Design review of a minibinder against a bacterial universal stress family protein

Target sequence: MEKSILVAISDSASSRAVLDCVETLFLNDKEVKITLCHIFRQPSASSELMGKKFTAKETKRREAILLDARARIVNWGGDPARIHTLLAAEPYPTVADGIIDQQKKYHYDIIVIGRKKMSKAEEFVMGDASVRLVRAIEDASILVVKTRQK

Starting binder sequence: MSREEILKRIFGKDKYEVREVEIDGEKITIAEFESPGLYKKVFIASSKKGIRIAYELREKIAEKLDPETAIYAYFVFPDGTIALLILKKKN

Modelled complex:
């Protein structure tokens, strides 16, 4: 049975660890479909005043991040027909809200996210995105990938 | 979910080595199997109590298994079962 995996791609450092994990765990499974997803939280009203040129540049940059990640997975032996990209560009309050929206739309079996190390104070104040996803998503397994050091 | 079910369902693995290590008085079960590339997977199955233990012990577990290990991960399943994975770099 085919497994559908959503892989949340954020910045290059966190994405490398996430991609290492995905490549290690899933690329040998021919029944796996991978969607590399970036949540582009749309700019605030003040950022919208910067104009269409700024927004187009940011969209292009974020698409390039996804294409580079796809190219890396294909280079490691991933089947190009089974590796997709998705740029979700909406005014999400948080990245987690964007991921929850994708899960409602496409119903993945596994959601992969990356997290960098945060201080205990940062975790207390900002909340843990993995905890939010676990509470909101009851129909997928969630894989949280972390690096030991930044 | 049992360790065997996790390994089969998530990773598609039929063969792996199992051993125990002790860290701060806690016995941690290690399931290990080879992967392509630079990383060897390390699998540690635990119950719901394991998310707090795994989170608090994650650095000690990684240091004990491989001081140069850069990546660890948590699987959280719909039934609340949690497994800690450590990607151990090949020498």
């Amino acid at each position: 049975m085919e497994k559908s995996i959503l892989v949340a791609i954020s910045d290059s450092a966190s994405s490398r660890a996430v991609l290492d994990c995905v490549e290690t765990l899933f690329l040998n499974d021919k029944e796996v479909k991978i969607t590399l997803c970036h949540i582009f939280r749309q700019p605030s009203a003040s950022s919208e005043l910067m104009g269409k040129k700024f927004t187009a540049k940011e969209t292009k940059r974020r698409e390039a991040i996804l294409l580079d990640a796809r190219a890396r997975i294909v280079n490691w032996g991933g089947d190009p027909a089974r590796i997709h990209t998705l740029l979700a560009a909406e005014p999400y309050p948080t990245v987690a809200d964007g991921i929850i929206d994708q899960q409602k739309k496409y119903h993945y079996d596994i959601i992969v996210i990356g997290r960098k190390k945060m201080s205990k104070a940062e975790e207390f104040v900002m909340g843990d995105a993995s905890v939010r996803l676990v509470r909101a998503i009851e129909d997928a397994s969630i894989l949280v990938v972390k690096t030991r050091q930044k | 979910m049992s360790r065997e079910e996790i390994l089969k369902r998530i990773f598609g693995k039929d063969k792996y080595e199992v051993r125990e290590v002790e860290i701060d008085g806690e016995k941690i079960t290690i399931a290990e199997f080879e992967s392509p590339g630079l990383y060897k997977k390390v699998f540690i199955a635990s119950s719901k109590k394991g998310i707090r233990i795994a989170y608090e012990l994650r650095e000690k577990i990684a240091e004990k298994l491989d001081p140069e290990t850069a990546i660890y991960a948590y699987f959280v399943f719909p039934d609340g079962t949690i497994a800690l994975l450590i990607l151990k770099k090949k020498n």

All structures and binding effects described here were inferred by computation, and none was measured.

Trial 1. A62M changed a residue in the binder's second helix, where Ala62 rested against the target's Arg148. The mutant was expected to bind about as well as the starting design, which remained the current lead. Met62 lay against the same arginine and reached nothing new, so the longer side chain apparently had little to add.

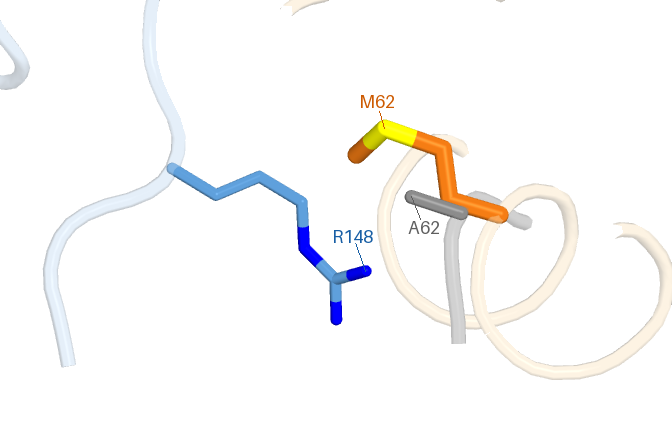
The A62M site beside target Arg148, with the old side chain gray, the new one orange and target residues blue. Dashes in these pictures mark polar contacts in a single prediction; some don't hold up in repeat predictions, and the text doesn't count them.

Trial 2. A70Q altered the loop before the binder's fourth strand, where Ala70 formed a backbone hydrogen bond with the target's Arg148. Predicted binding was essentially unchanged, and the mutation was not kept. Gln70 preserved the bond, as expected for an interaction that needs no particular side chain. A new salt bridge between binder Glu59 and target Lys146 brought no evident benefit.

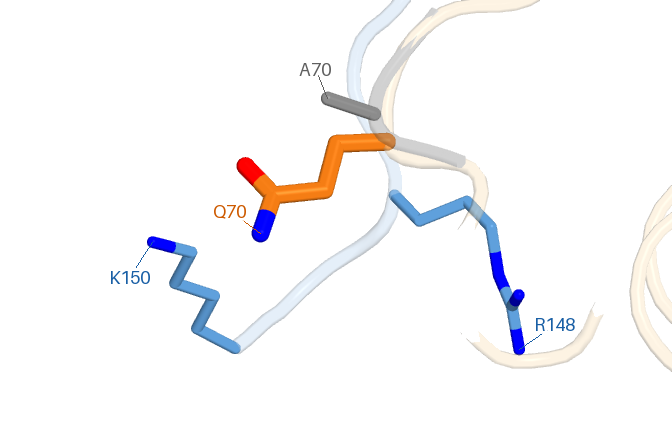
The A70Q site with target Arg148 and Lys150.

Trial 3. K41N replaced a lysine in the binder's third strand that lay against the target's helical residues Thr24 and Leu25. This variant was expected to be a stronger binder and became the current lead. Asn41 had no persistent target contact, but binder Phe33, Pro36 and Tyr55 now met target Thr24, Leu27 and Lys120, respectively. Target Arg148 lost its salt bridges to Glu59 and Glu63 and its contact with Ala62. Removing a long, charged side chain from beside a largely nonpolar patch may have let the binder settle more favorably.

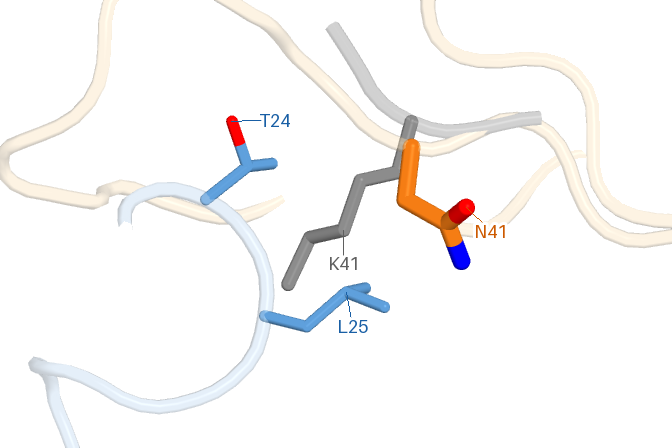
The K41N site with target Thr24 and Leu25.

Trial 4. A70G removed the methyl group of binder Ala70, which in the current lead only grazed the target's Arg148. A weaker binder was expected, and alanine stayed. The pose shifted, with Gly70 and Asp66 hydrogen-bonding to Arg148, binder Arg58 pairing with target Glu123, and binder Tyr72 meeting target Lys146. However, the contacts with Thr24, Leu27 and Lys120 gained in trial 3 disappeared. Glycine may have loosened a loop that both alanine and glutamine could support.

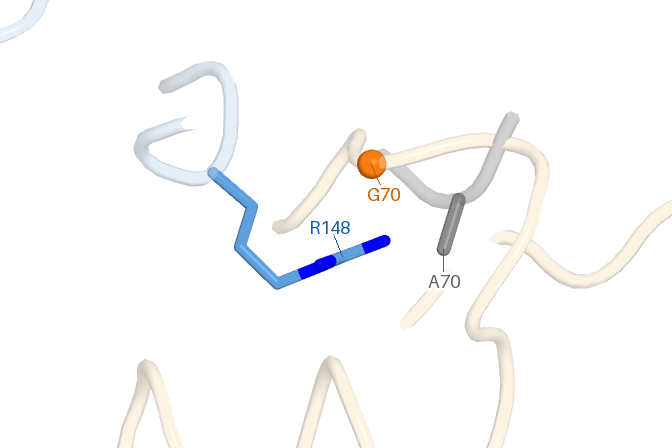
The A70G site with target Arg148.

Trial 5. F77L changed a residue in the binder's fourth strand that made only glancing contact with the target's Ser141. The leucine variant was expected to be a weaker binder and was set aside. Leu77 touched Ser141 just as lightly, while binder Phe33 lost contact with target Thr24. The local contacts did not explain the decline, though the aromatic ring may have supported the binder's own packing.

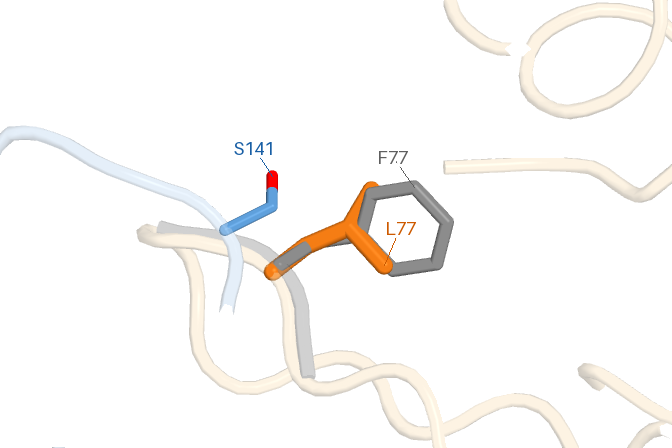
The F77L site with target Ser141.

Trial 6. P36A replaced a binder loop proline that sat against the target's Leu27. The prediction was again for a weaker binder, so the current lead stood. Ala36 only brushed target Glu23 and Asn28. Proline offers a nonpolar ring and restricts the backbone, and losing either property could have been costly.

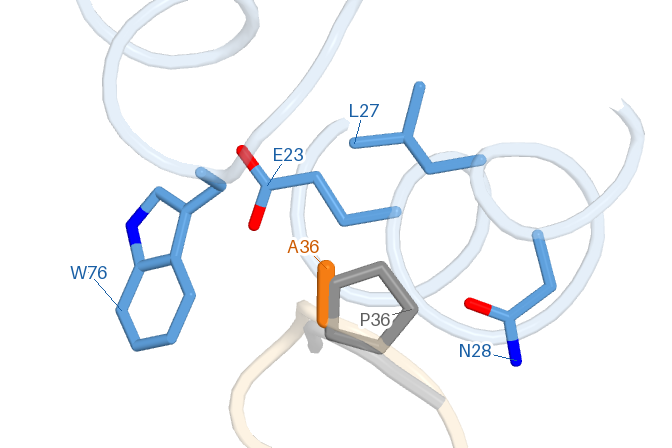
The P36A site with target Glu23, Leu27, Asn28 and Trp76.

Trial 7. P36E put an acidic side chain in place of the same proline next to target Leu27. It too was expected to be a weaker binder than the current lead and was dropped. Glu36 found no lasting partner and the pose moved. Binder Tyr39 gained a hydrogen bond to target Asp20, but Phe33 and Tyr55 left target Thr24 and Lys120. Since a small nonpolar residue and a charged one both fell short, the loss of proline itself was the likeliest cause.

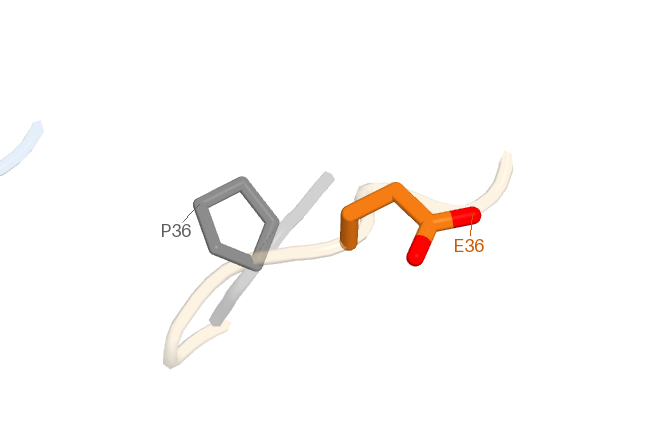
The P36E site, with the previous binder overlaid on the new pose and no target residue near enough to draw.

Trial 8. R58E reversed a charge in the binder's second helix, where Arg58 lay close to the target's similarly positive Lys146. The resulting design was expected to be a weaker binder, and arginine was retained. Glu58 did form a salt bridge with Lys146, but the pose shifted. Binder Met1 reached target Lys3 and Ile110, and Ile6 also met Ile110, while the contacts of Phe33, Pro36 and Tyr55 with target Thr24, Leu27 and Lys120 were lost. The local charge match apparently did not compensate for the rearrangement.

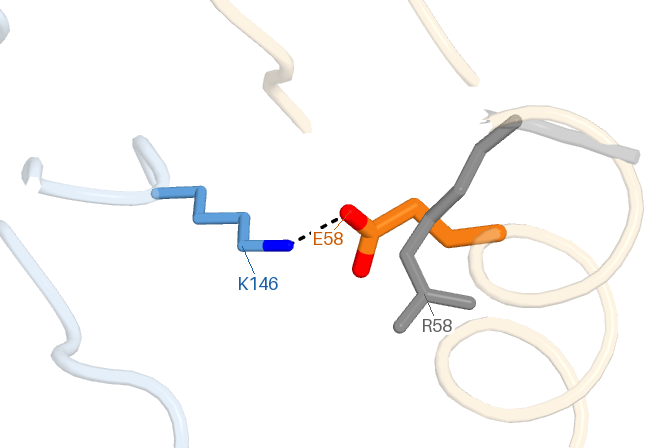
The R58E site with target Lys146.

Trial 9. N41I returned to the binder's third strand, where Asn41 had no persistent contact with the target. This design was expected to be a much stronger binder and took over as the current lead. Ile41 made no steady target contact either. Instead, binder Arg9 lay against target Ile110 and hydrogen-bonded to Ser141, and binder Leu38 moved from target Trp76 to Thr24. Phe33 and Pro36 lost their contacts with target Thr24 and Leu27. The benefit was probably indirect: like asparagine, isoleucine lacks lysine's charge, but it is also nonpolar and well suited to a β-strand, so it may have steadied the binder's sheet.

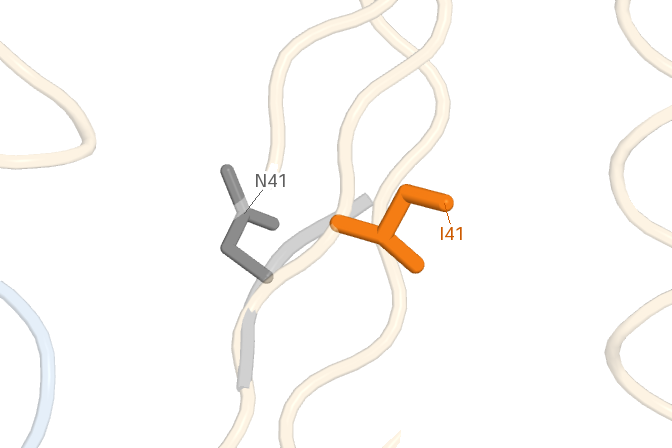
The N41I site, with the previous binder overlaid on the new pose and no target residue near enough to draw.

Trial 10. R9G removed the side chain in the binder's first helix that touched target Ile110 and hydrogen-bonded to Ser141. Expected binding stayed about level, leaving the current lead in place. Gly9 had no steady contact, while binder Phe75 now reached Ile110 and may have compensated. The arginine's contacts were therefore unlikely to be the main source of the gain in trial 9.

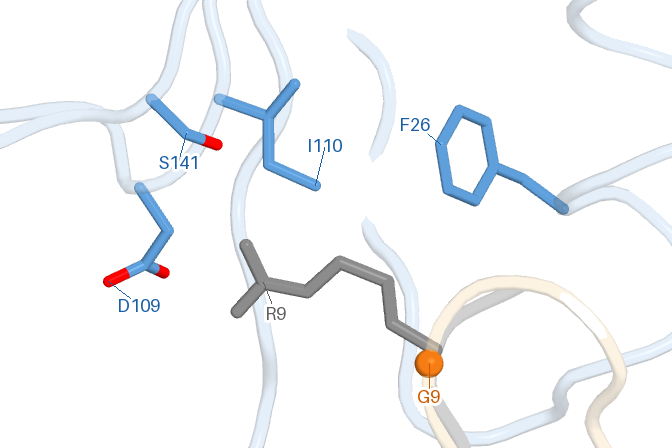
The R9G site with target Phe26, Asp109, Ile110 and Ser141.

Trial 11. F75V shortened a side chain in the binder's fourth strand that lay against target Leu25 and Leu143. The variant was expected to be a comparable binder and was not adopted. Val75 retained only Leu143. Binder Arg9 left target Ile110 and Ser141 and approached the like-charged Lys3, and binder Pro78 lost target Glu138. A smaller hydrophobic residue that favors strands seemed sufficient here.

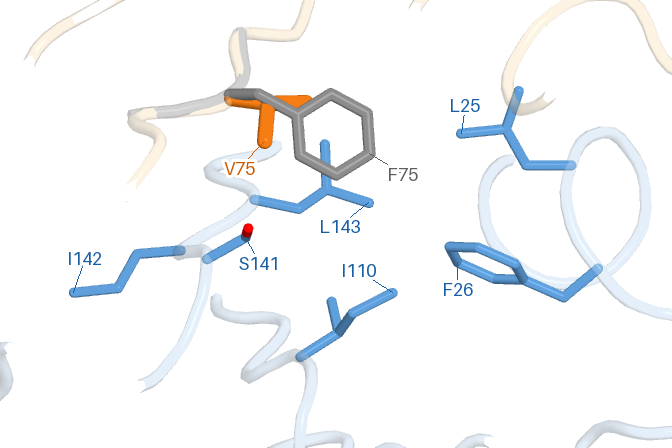
The F75V site with target Leu25, Phe26, Ile110, Ser141, Ile142 and Leu143.

Trial 12. E68D shortened the binder loop residue that formed a salt bridge with the target's Arg148. No appreciable change in binding was predicted, and glutamate stayed. Asp68 scarcely reached the arginine, and binder Phe75 lost contact with target Leu25. The salt bridge appeared to contribute little, perhaps because water competes well for charges between loops.

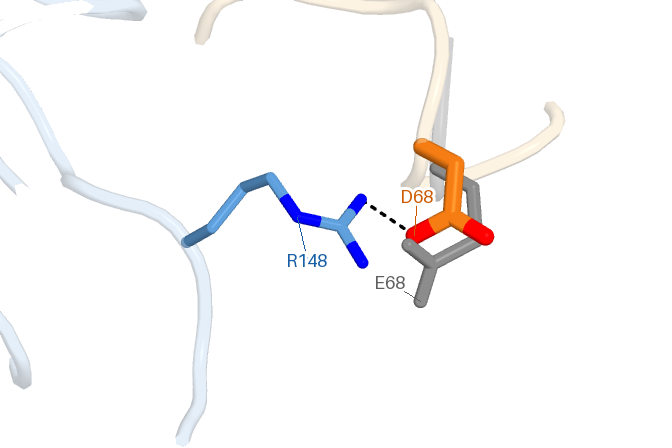
The E68D site with target Arg148.

Trial 13. P67E replaced a neighboring proline in the binder loop, which only skimmed the target's Arg148. The mutant was expected to be neither a stronger nor a weaker binder, so the current lead was unchanged. Glu67 found no stable partner, suggesting that this position was peripheral and did not need proline's rigidity.

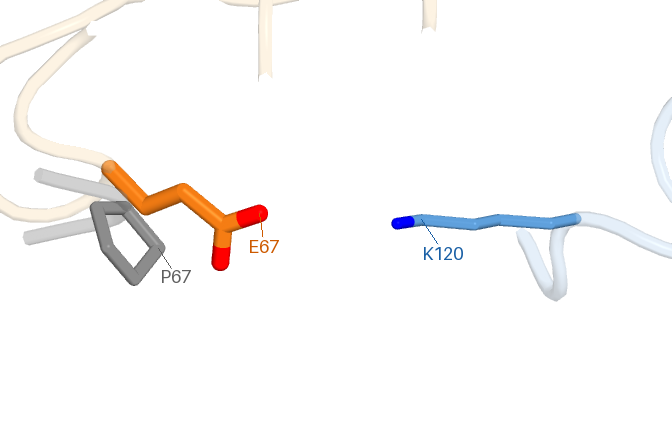
The P67E site with target Lys120.

Trial 14. E68L put a nonpolar side chain in place of the binder glutamate paired with target Arg148. Predicted binding again matched the current lead closely, and the mutation was not carried forward. Leu68 made no lasting target contact. Together with E68D, this suggested that neither the reach nor the charge of Glu68 was essential.

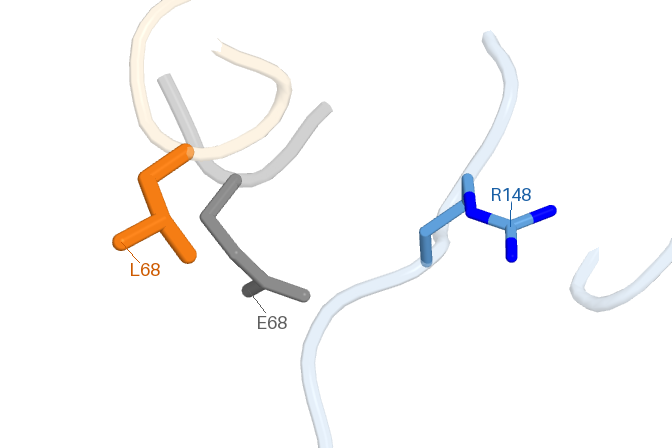
The E68L site with target Arg148.

Trial 15. V76I enlarged a residue in the binder's fourth strand that touched target Val134 and formed a backbone hydrogen bond with Ile142. A binder of similar strength was expected, and valine was kept. Ile76 preserved both interactions. The site seemed to accept either branched hydrophobic residue without rewarding the extra carbon.

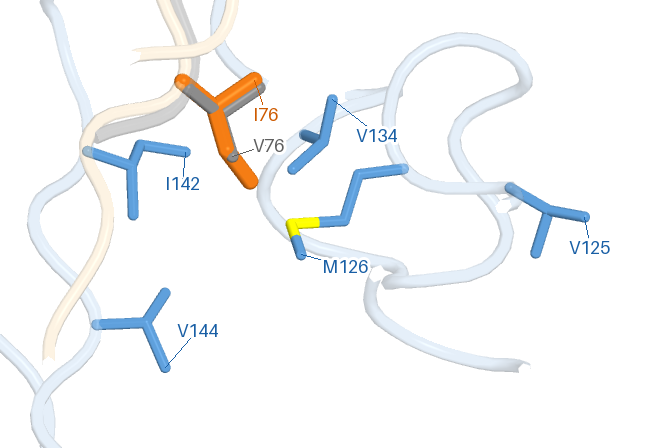
The V76I site with target Val125, Met126, Val134, Ile142 and Val144.

Trial 16. Y72F removed the hydroxyl from binder Tyr72, a fourth-strand residue that lay against target Lys146 and hydrogen-bonded to it through the backbone. The change left expected binding much the same, and the current lead stood. Phe72 made the same contacts, so the hydroxyl appeared dispensable.

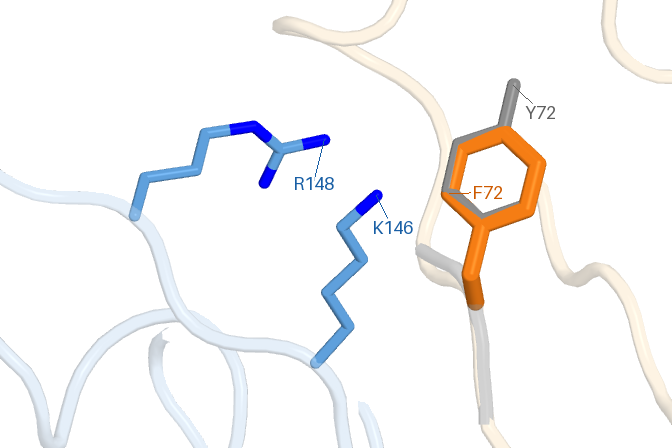
The Y72F site with target Lys146 and Arg148.

The best design overall came from trial 9 and differed from the start only by K41I. It was expected to be a far stronger binder than the starting design, and its interface was predicted with confidence.

Final binder sequence: MSREEILKRIFGKDKYEVREVEIDGEKITIAEFESPGLYKIVFIASSKKGIRIAYELREKIAEKLDPETAIYAYFVFPDGTIALLILKKKN

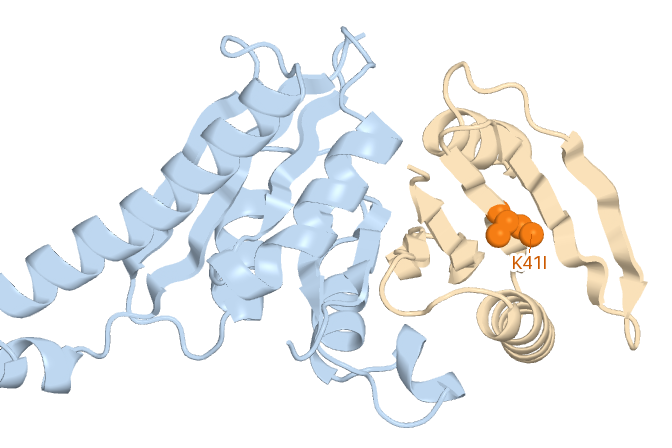
The final complex, with the target pale blue, the binder pale orange and the K41I side chain shown as orange spheres.

The predictions favored a binder that paired with the target's strand, with binder Tyr72, Tyr74 and Val76 making backbone hydrogen bonds to target Lys146, Val144 and Ile142. Hydrophobic side chains accompanied that pairing. Position 72 accepted either aromatic residue tried, position 75 accepted phenylalanine or valine against target Leu143, and position 76 accepted valine or isoleucine against target Val134. Binder Leu38, Ile71 and Leu87 covered the target helix around Cys21, Thr24 and Leu25, while Tyr55 met target Phe124 and Tyr74 hydrogen-bonded to target Ser130, although these binder positions were never varied.

The clearest predicted preference was for isoleucine over asparagine or lysine at binder position 41, even without a steady target contact. In the backgrounds tested, the predictions also favored keeping Pro36, Arg58 and Phe77 and avoiding glycine at position 70. They gave little reward for side-chain contacts with target Arg148, and none for new polar contacts that came with a shifted pose.